Biochemist: The target is an AhpD-family alkylhydroperoxidase-like protein from Actinomycetota. Its site is a surface of helices and loops that mixes hydrophobic and charged side chains.

The target sequence is MTAIAPSPSDYVAHTPRIADLPRVARENYHAMRRLAGSVELDPILRHLIDIRVSQLNGCVYCLDMHHNEARDDGETTQRLDTLAGWRESPFFTASERAALGLAEAMTRLTDGPVPDAVYDEAARQFDEHALTQVIFAITVINSWNRLMVTTQALPPTR

The starting 80-residue minibinder is DIYDRILEIIDAMQDEAESFELAYILHFNYHFASKAIRKIKRSGGKNPEEIEELRRILRDMVKEVAEYEKRKAAEEKKKQ

The predicted pose of the binder on its target:
Amino acid sequence: MTAIAPSPSDYVAHTPRIADLPRVARENYHAMRRLAGSVELDPILRHLIDIRVSQLNGCVYCLDMHHNEARDDGETTQRLDTLAGWRESPFFTASERAALGLAEAMTRLTDGPVPDAVYDEAARQFDEHALTQVIFAITVINSWNRLMVTTQALPPTR
Amino acid sequence: DIYDRILEIIDAMQDEAESFELAYILHFNYHFASKAIRKIKRSGGKNPEEIEELRRILRDMVKEVAEYEKRKAAEEKKKQ
Repeated sequence: MTAIAPSPSDYVAHTPRIADLPRVARENYHAMRRLAGSVELDPILRHLIDIRVSQLNGCVYCLDMHHNEARDDGETTQRLDTLAGWRESPFFTASERAALGLAEAMTRLTDGPVPDAVYDEAARQFDEHALTQVIFAITVINSWNRLMVTTQALPPTR
Repeated sequence: DIYDRILEIIDAMQDEAESFELAYILHFNYHFASKAIRKIKRSGGKNPEEIEELRRILRDMVKEVAEYEKRKAAEEKKKQ
């Protein structure tokens, strides 16, 4: 018995909302782009943060974009495939784990405040300036996720 | 220099994108172009294959944007 593989033509799509938000809210969009562009962080670490936060928020637009960027920048399939299980995974550095822990706590603020243990580990791994950049990277991706999920933004079909 | 100008142009196109779909296309092409330009600058412009790679990226971007615009024009006609 052989299962029939699905065809792309059978995919279920939803309709974007306010797909022209960048034009309609131009000043807000520009401010978001400037804030995002101001973050000074190692690209590999930034991709991990962007992907993990986008997994937590269910943002398909950002997941597609940042997975593609990460692979193009040389990220391995194994690290990406195990990222959602990073706590159990042996494939991330201490500083990457610290940033991921902070990213989850900051994304789940309705579950409670950022635990001291999570913050303190990030403060051990990153100097003060780098830690501010991690915090802003997490803030920025959460903000983009909110815009993309609310507008049901879709990545281009390839 | 011309490479910095190329990146400035793509960045300006991103700023003026009318939609998240176009913004996605331009964002990823900026990423590709930026990477290709860093390679060219690192080699001092001495590797013709690296220069041809940048040309291919830019040609593909122009084509991708044109295809986007064609789809959007067709979609607008169907709504009318």

Structural biologist: All structures and outcomes here come from computation, not experiment. Each step is compared with the parent, the best design so far.

Biochemist: Could A17E give the binder a tighter hold on the target?

Structural biologist: No, the predicted hold is far looser. Binder A17, in the loop between the first two helices, hydrogen-bonds through its backbone to target R26. With glutamate, no reliable pose emerges, so perhaps this spot tolerates charge poorly.

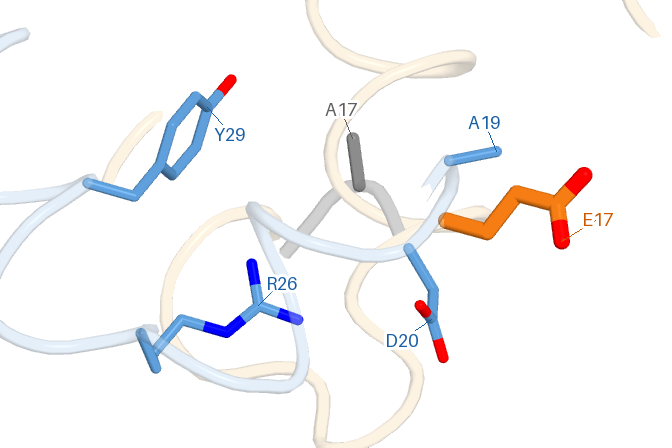
A17E overlaid on the parent's pose near target A19, D20, R26 and Y29, with the old side chain gray, the new orange and target residues blue. Dashes in these pictures mark polar contacts in a single prediction; the text goes by what most predictions agree on, which may be fewer bonds.

Biochemist: Estimate whether A17I/F20K/F28L/K35A improves, impairs or maintains binding.

Structural biologist: It likely impairs it severely, leaving no trustworthy pose. In the parent's second helix, F20 nestles among target L21, P22, Y61 and M148, F28 lies against N68 and E69, and K35 pairs with D72. Lysine in that hydrophobic pocket is a plausible culprit, but no substitution is isolated.

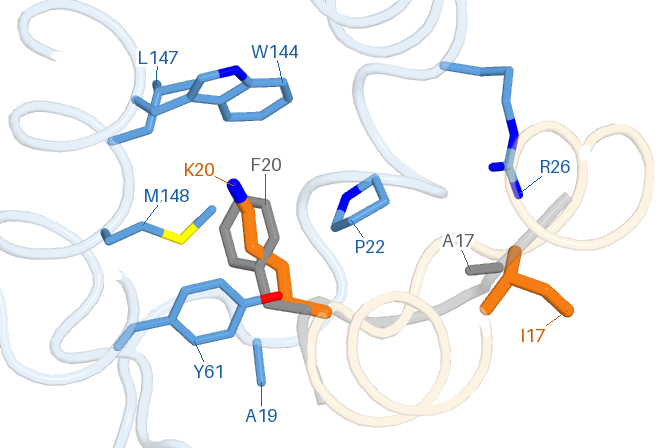
F20K and A17I overlaid on the parent's pose near target P22, R26, Y61 and M148.

Biochemist: Does A23Q impair binding?

Structural biologist: No, predicted binding is left intact. Binder A23 only grazes target Y29 and Y61. Glutamine hydrogen-bonds to Y29, and binder Q14 gains a bond to target R33, but bonds to target N68 and D73 disappear, possibly cancelling the gain.

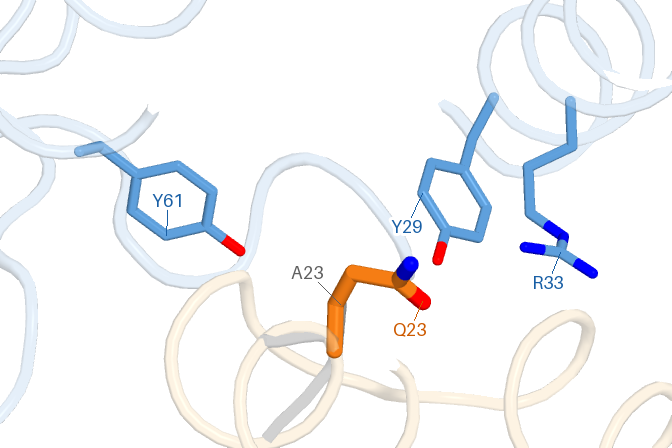
A23Q beside target Y29, R33 and Y61.

Biochemist: Suppose I say F28R would impair recognition of the target. True?

Structural biologist: Not true; recognition is predicted to improve, and this becomes the parent. The contacts don't explain why. Phenylalanine's packing on target N68 and E69 goes, as does binder F32's on target D72, and the arginine sits near the like-charged target R158. The acidic residues nearby may simply suit a positive side chain.

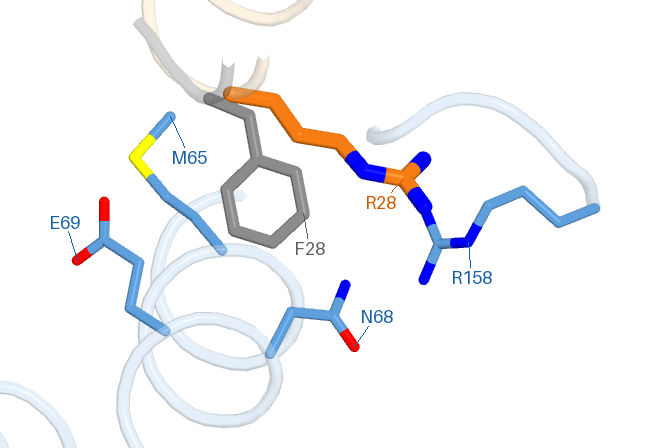
F28R beside target M65, N68, E69 and R158.

Biochemist: Can you tell me whether Q14L damages the interface?

Structural biologist: No, binding likely holds. In the binder's first helix, leucine keeps glutamine's backbone bond to target Y29 and its packing on R33. Only the hydrogen bond to R33 goes, and it seems dispensable.

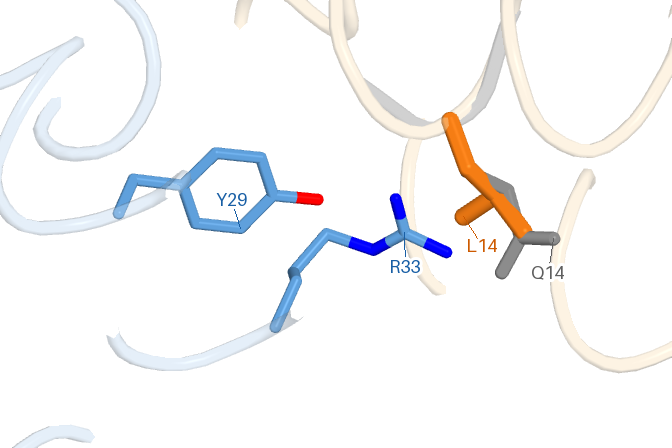
Q14L beside target Y29 and R33.

Biochemist: Is the R38A variant predicted to bind more strongly?

Structural biologist: No, it appears comparable. Binder R38 only brushes target D73. Alanine makes no lasting contact, while binder K35 picks up a salt bridge to D73, so little seems lost.

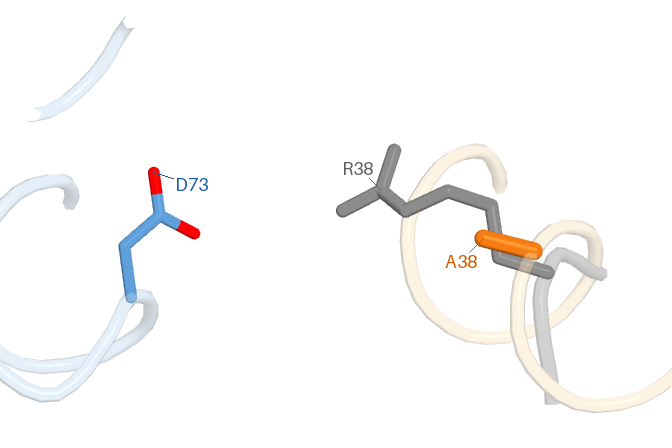
R38A beside target D73.

Biochemist: Could R28Y tighten the binder's hold?

Structural biologist: No, the modelled hold is looser. Tyrosine removes the like-charge pairing with target R158 and packs on N68, and binder F32 regains target D72. Yet arginine has now beaten both aromatics, suggesting that charge matters more here than ring packing.

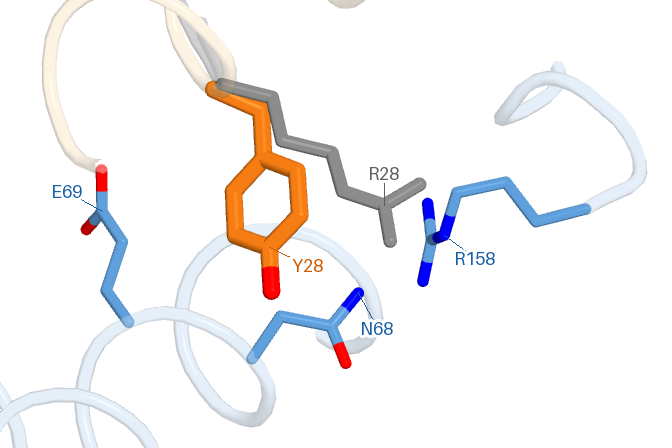
R28Y beside target N68, E69 and R158.

Biochemist: What is your estimate for Y24M: improved, impaired or maintained binding?

Structural biologist: Likely impaired, and heavily. Binder Y24, in the second helix, packs against target Y61, M65, P155 and P156 and hydrogen-bonds to D64. Methionine keeps much of the packing but loses P155, the D64 bond and a backbone bond to Y61. The site seems to need a ring tipped with a hydroxyl.

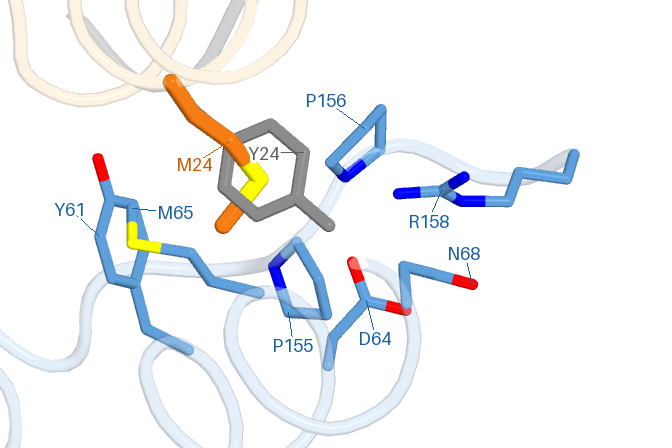
Y24M among target Y61, D64, M65, P155 and P156.

Biochemist: Does A17R/A23V/Y24W/R38I impair binding?

Structural biologist: Yes, predicted binding is badly impaired, with no credible pose. Tryptophan is bulkier than binder Y24 and lacks its hydroxyl for target D64, while arginine puts a positive charge near target R26. Either could be responsible, and the other substitutions cannot be cleared.

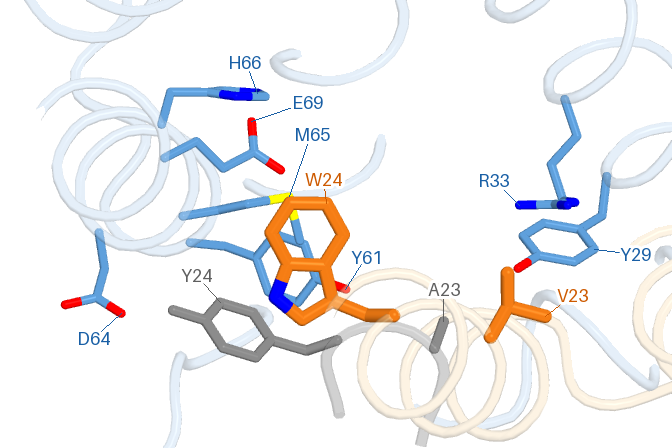
Y24W and A23V overlaid on the parent's pose near target Y29, Y61, D64 and M65.

Biochemist: R59E would impair recognition. True?

Structural biologist: Not true; predicted recognition stays steady. Position 59, on the binder's third helix, makes no lasting target contact with either charge, so the parent stays.

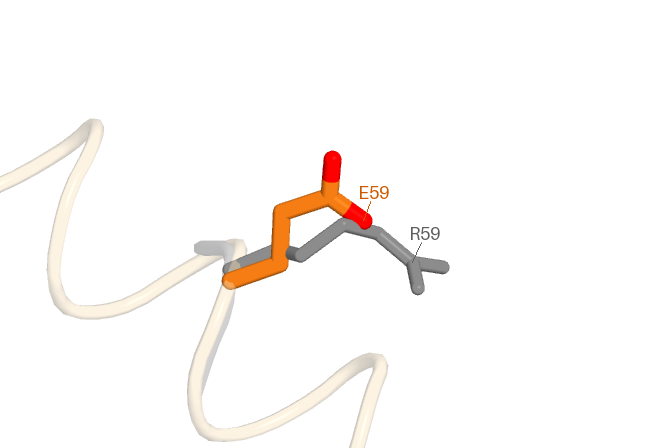
R59E, with no target residue close enough to draw.

Biochemist: Would E16N/F20W/H27Q/K35R damage the interface?

Structural biologist: No, it likely benefits binding, and this is the new parent. Binder W20 keeps phenylalanine's backbone bonds, extends its packing to target A19, Y29 and W144, and hydrogen-bonds to T151, as a larger ring with an NH can. Binder R35 adds packing on target D72 and a salt bridge to D73, which binder R38 now pairs with too. Binder N16 keeps the backbone bond to target R26, and Q27 the contacts with M65 and E69. The credit belongs to the set.

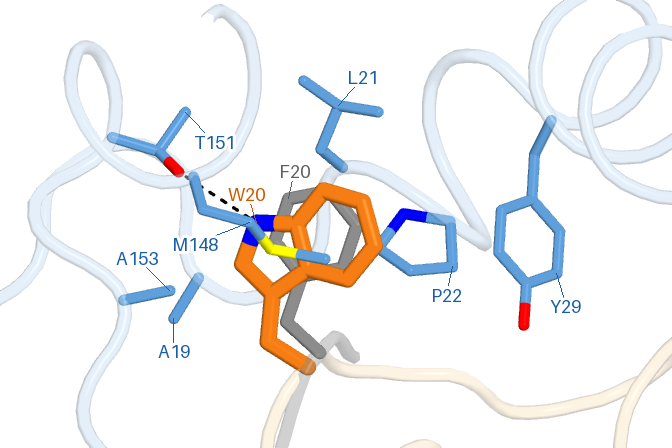
F20W among target A19, L21, P22, Y29, M148 and T151.

Biochemist: Is M13E predicted to bind more strongly?

Structural biologist: No, it appears to bind far more weakly, and no dependable pose forms. Binder M13 has no stable target contact, so the contacts don't explain this. It may support the binder's own fold.

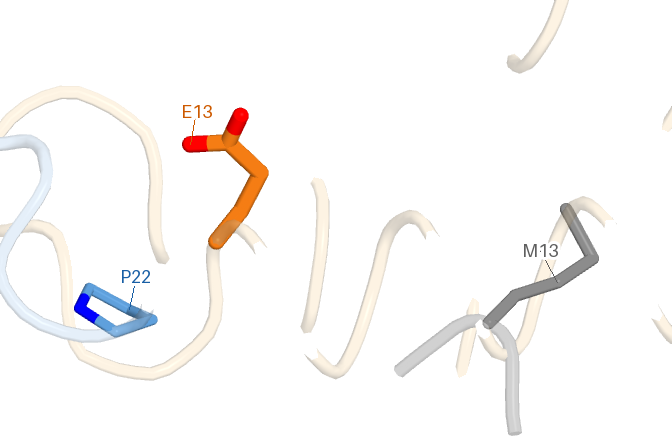
M13E overlaid on the parent's pose near target P22.

Biochemist: Could Q14I give a tighter hold?

Structural biologist: No, the predicted hold stays similar. Like leucine, isoleucine keeps the backbone bond to target Y29 and the packing on R33. Binder Q27 loses its bond to target E69, at no evident net cost.

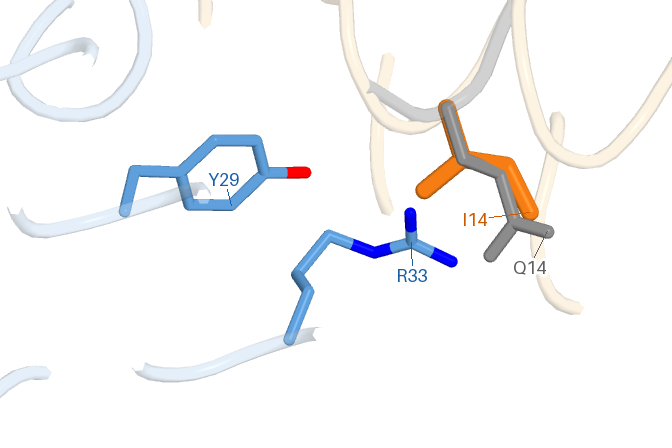
Q14I beside target Y29 and R33.

Biochemist: Estimate what D11Q/D15E/Y24I/Q27N does to binding.

Structural biologist: It likely impairs it greatly; no convincing pose remains. In the parent, D11 and D15 form salt bridges with target R33, Y24 bonds to D64 and N68, and Q27 reaches E69. Losing the tyrosine could suffice, given Y24M, but the altered charge and side-chain lengths may contribute.

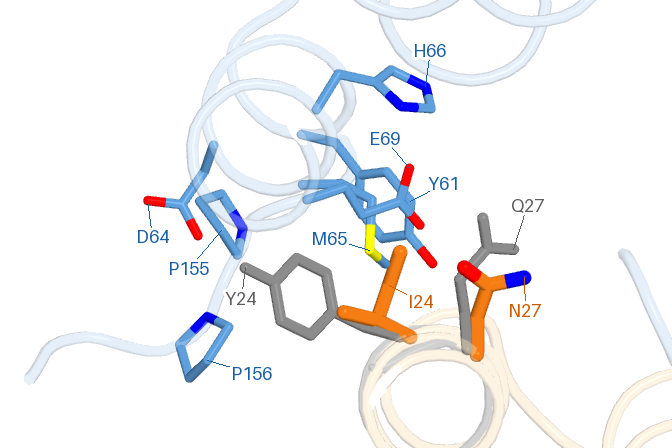
Y24I and Q27N overlaid on the parent's pose near target Y61, D64, M65 and E69.

Biochemist: Does A17V impair binding?

Structural biologist: No, binding is left intact in the prediction. Valine trades alanine's backbone bond to target R26 for packing on P22 and Y29. Unlike glutamate, a compact nonpolar group apparently fits. The parent keeps alanine.

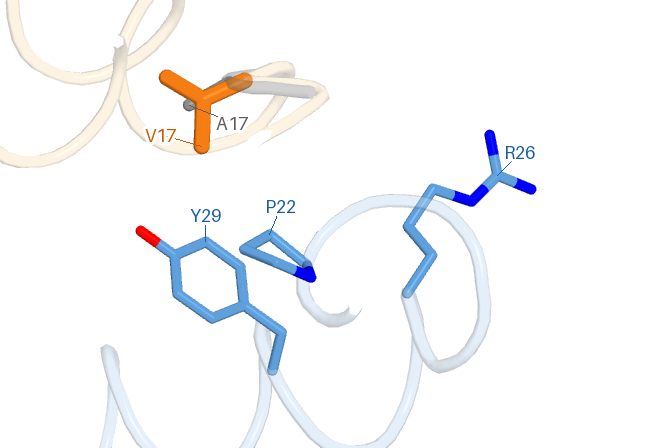
A17V beside target P22, R26 and Y29.

Biochemist: True or not: D11E/E18D/Y24T/F32Y would impair recognition?

Structural biologist: True, predicted recognition is impaired. Binder T24 still touches target Y61 and P156 but loses D64, M65, N68 and P155. Binder E11 loses the salt bridge to target R33, while D18 still packs on R23 and Y32 still skims D72. Binder W20 and H31 also shed contacts. I suspect the lost tyrosine most, though it isn't isolated here.

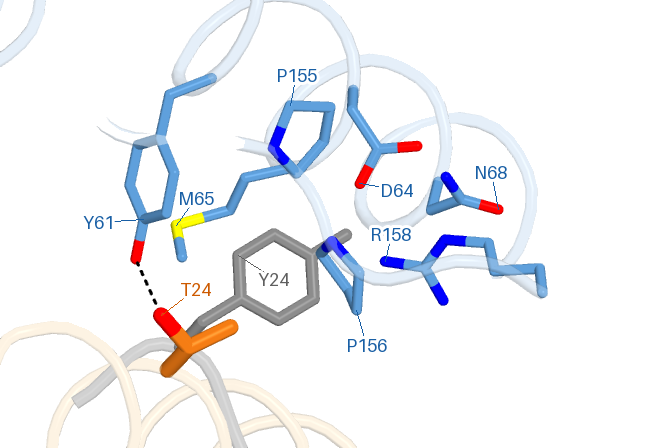
Y24T among target Y61, D64, M65, N68 and P156.

Biochemist: Can you say whether F32L damages the interface?

Structural biologist: No, it likely benefits binding, and it is carried forward. Both side chains only skim target D72 from the binder's second helix, and binder R38 loses its salt bridge to target D73, so the contacts leave the gain unexplained.

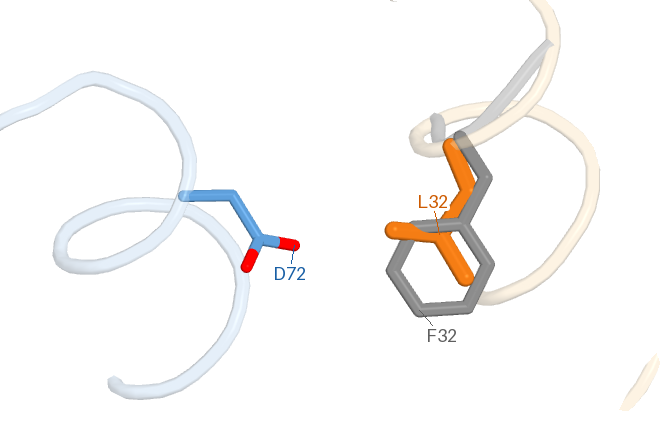
F32L beside target D72.

Biochemist: Is the A23L variant predicted to bind more strongly?

Structural biologist: No, it appears comparable. Leucine packs on target Y29, which alanine only grazes. Binder Q14 gains a bond to target R33, and binder R28 packs on target M65. As with glutamine here, new contacts bring no clear benefit.

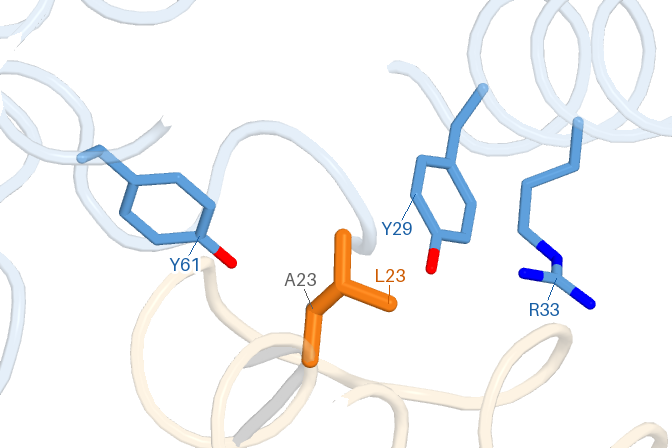
A23L beside target Y29, R33 and Y61.

Biochemist: Which design comes out best?

Structural biologist: The one carrying E16N/F20W/H27Q/F28R/F32L/K35R. It has a confidently modelled interface and is predicted to bind far better than the start.

Its sequence is DIYDRILEIIDAMQDNAESWELAYILQRNYHLASRAIRKIKRSGGKNPEEIEELRRILRDMVKEVAEYEKRKAAEEKKKQ

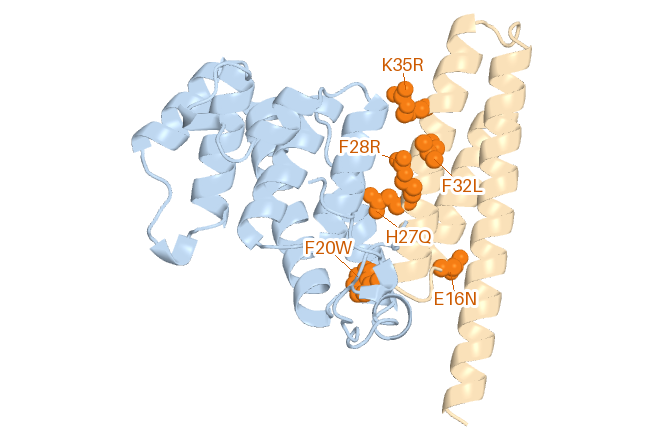
The final complex, with the target pale blue, the binder pale orange and side chains that differ from the start as orange spheres.

Biochemist: So what does this target want from a binder?

Structural biologist: The predictions favor an aromatic pair on the binder's second helix. W20 fills the hydrophobic pocket around target L21, P22, W144 and M148, while Y24 packs on Y61, M65 and the nearby prolines and bonds to D64 and N68. Further along, they favor polar and positive side chains facing the target's acidic E69, D72 and D73: binder Q27, H31, R35 and R28, which in the final model forms a salt bridge with target D72. On the first helix, binder D11 and D15 supply negative charge for target R33, though neither is varied alone.

Binder positions 14, 23, 38 and 59 tolerate the single substitutions tried, and leucine is preferred to phenylalanine at 32. The predictions argue against replacing Y24, returning an aromatic to 28, or placing glutamate at 13 or 17.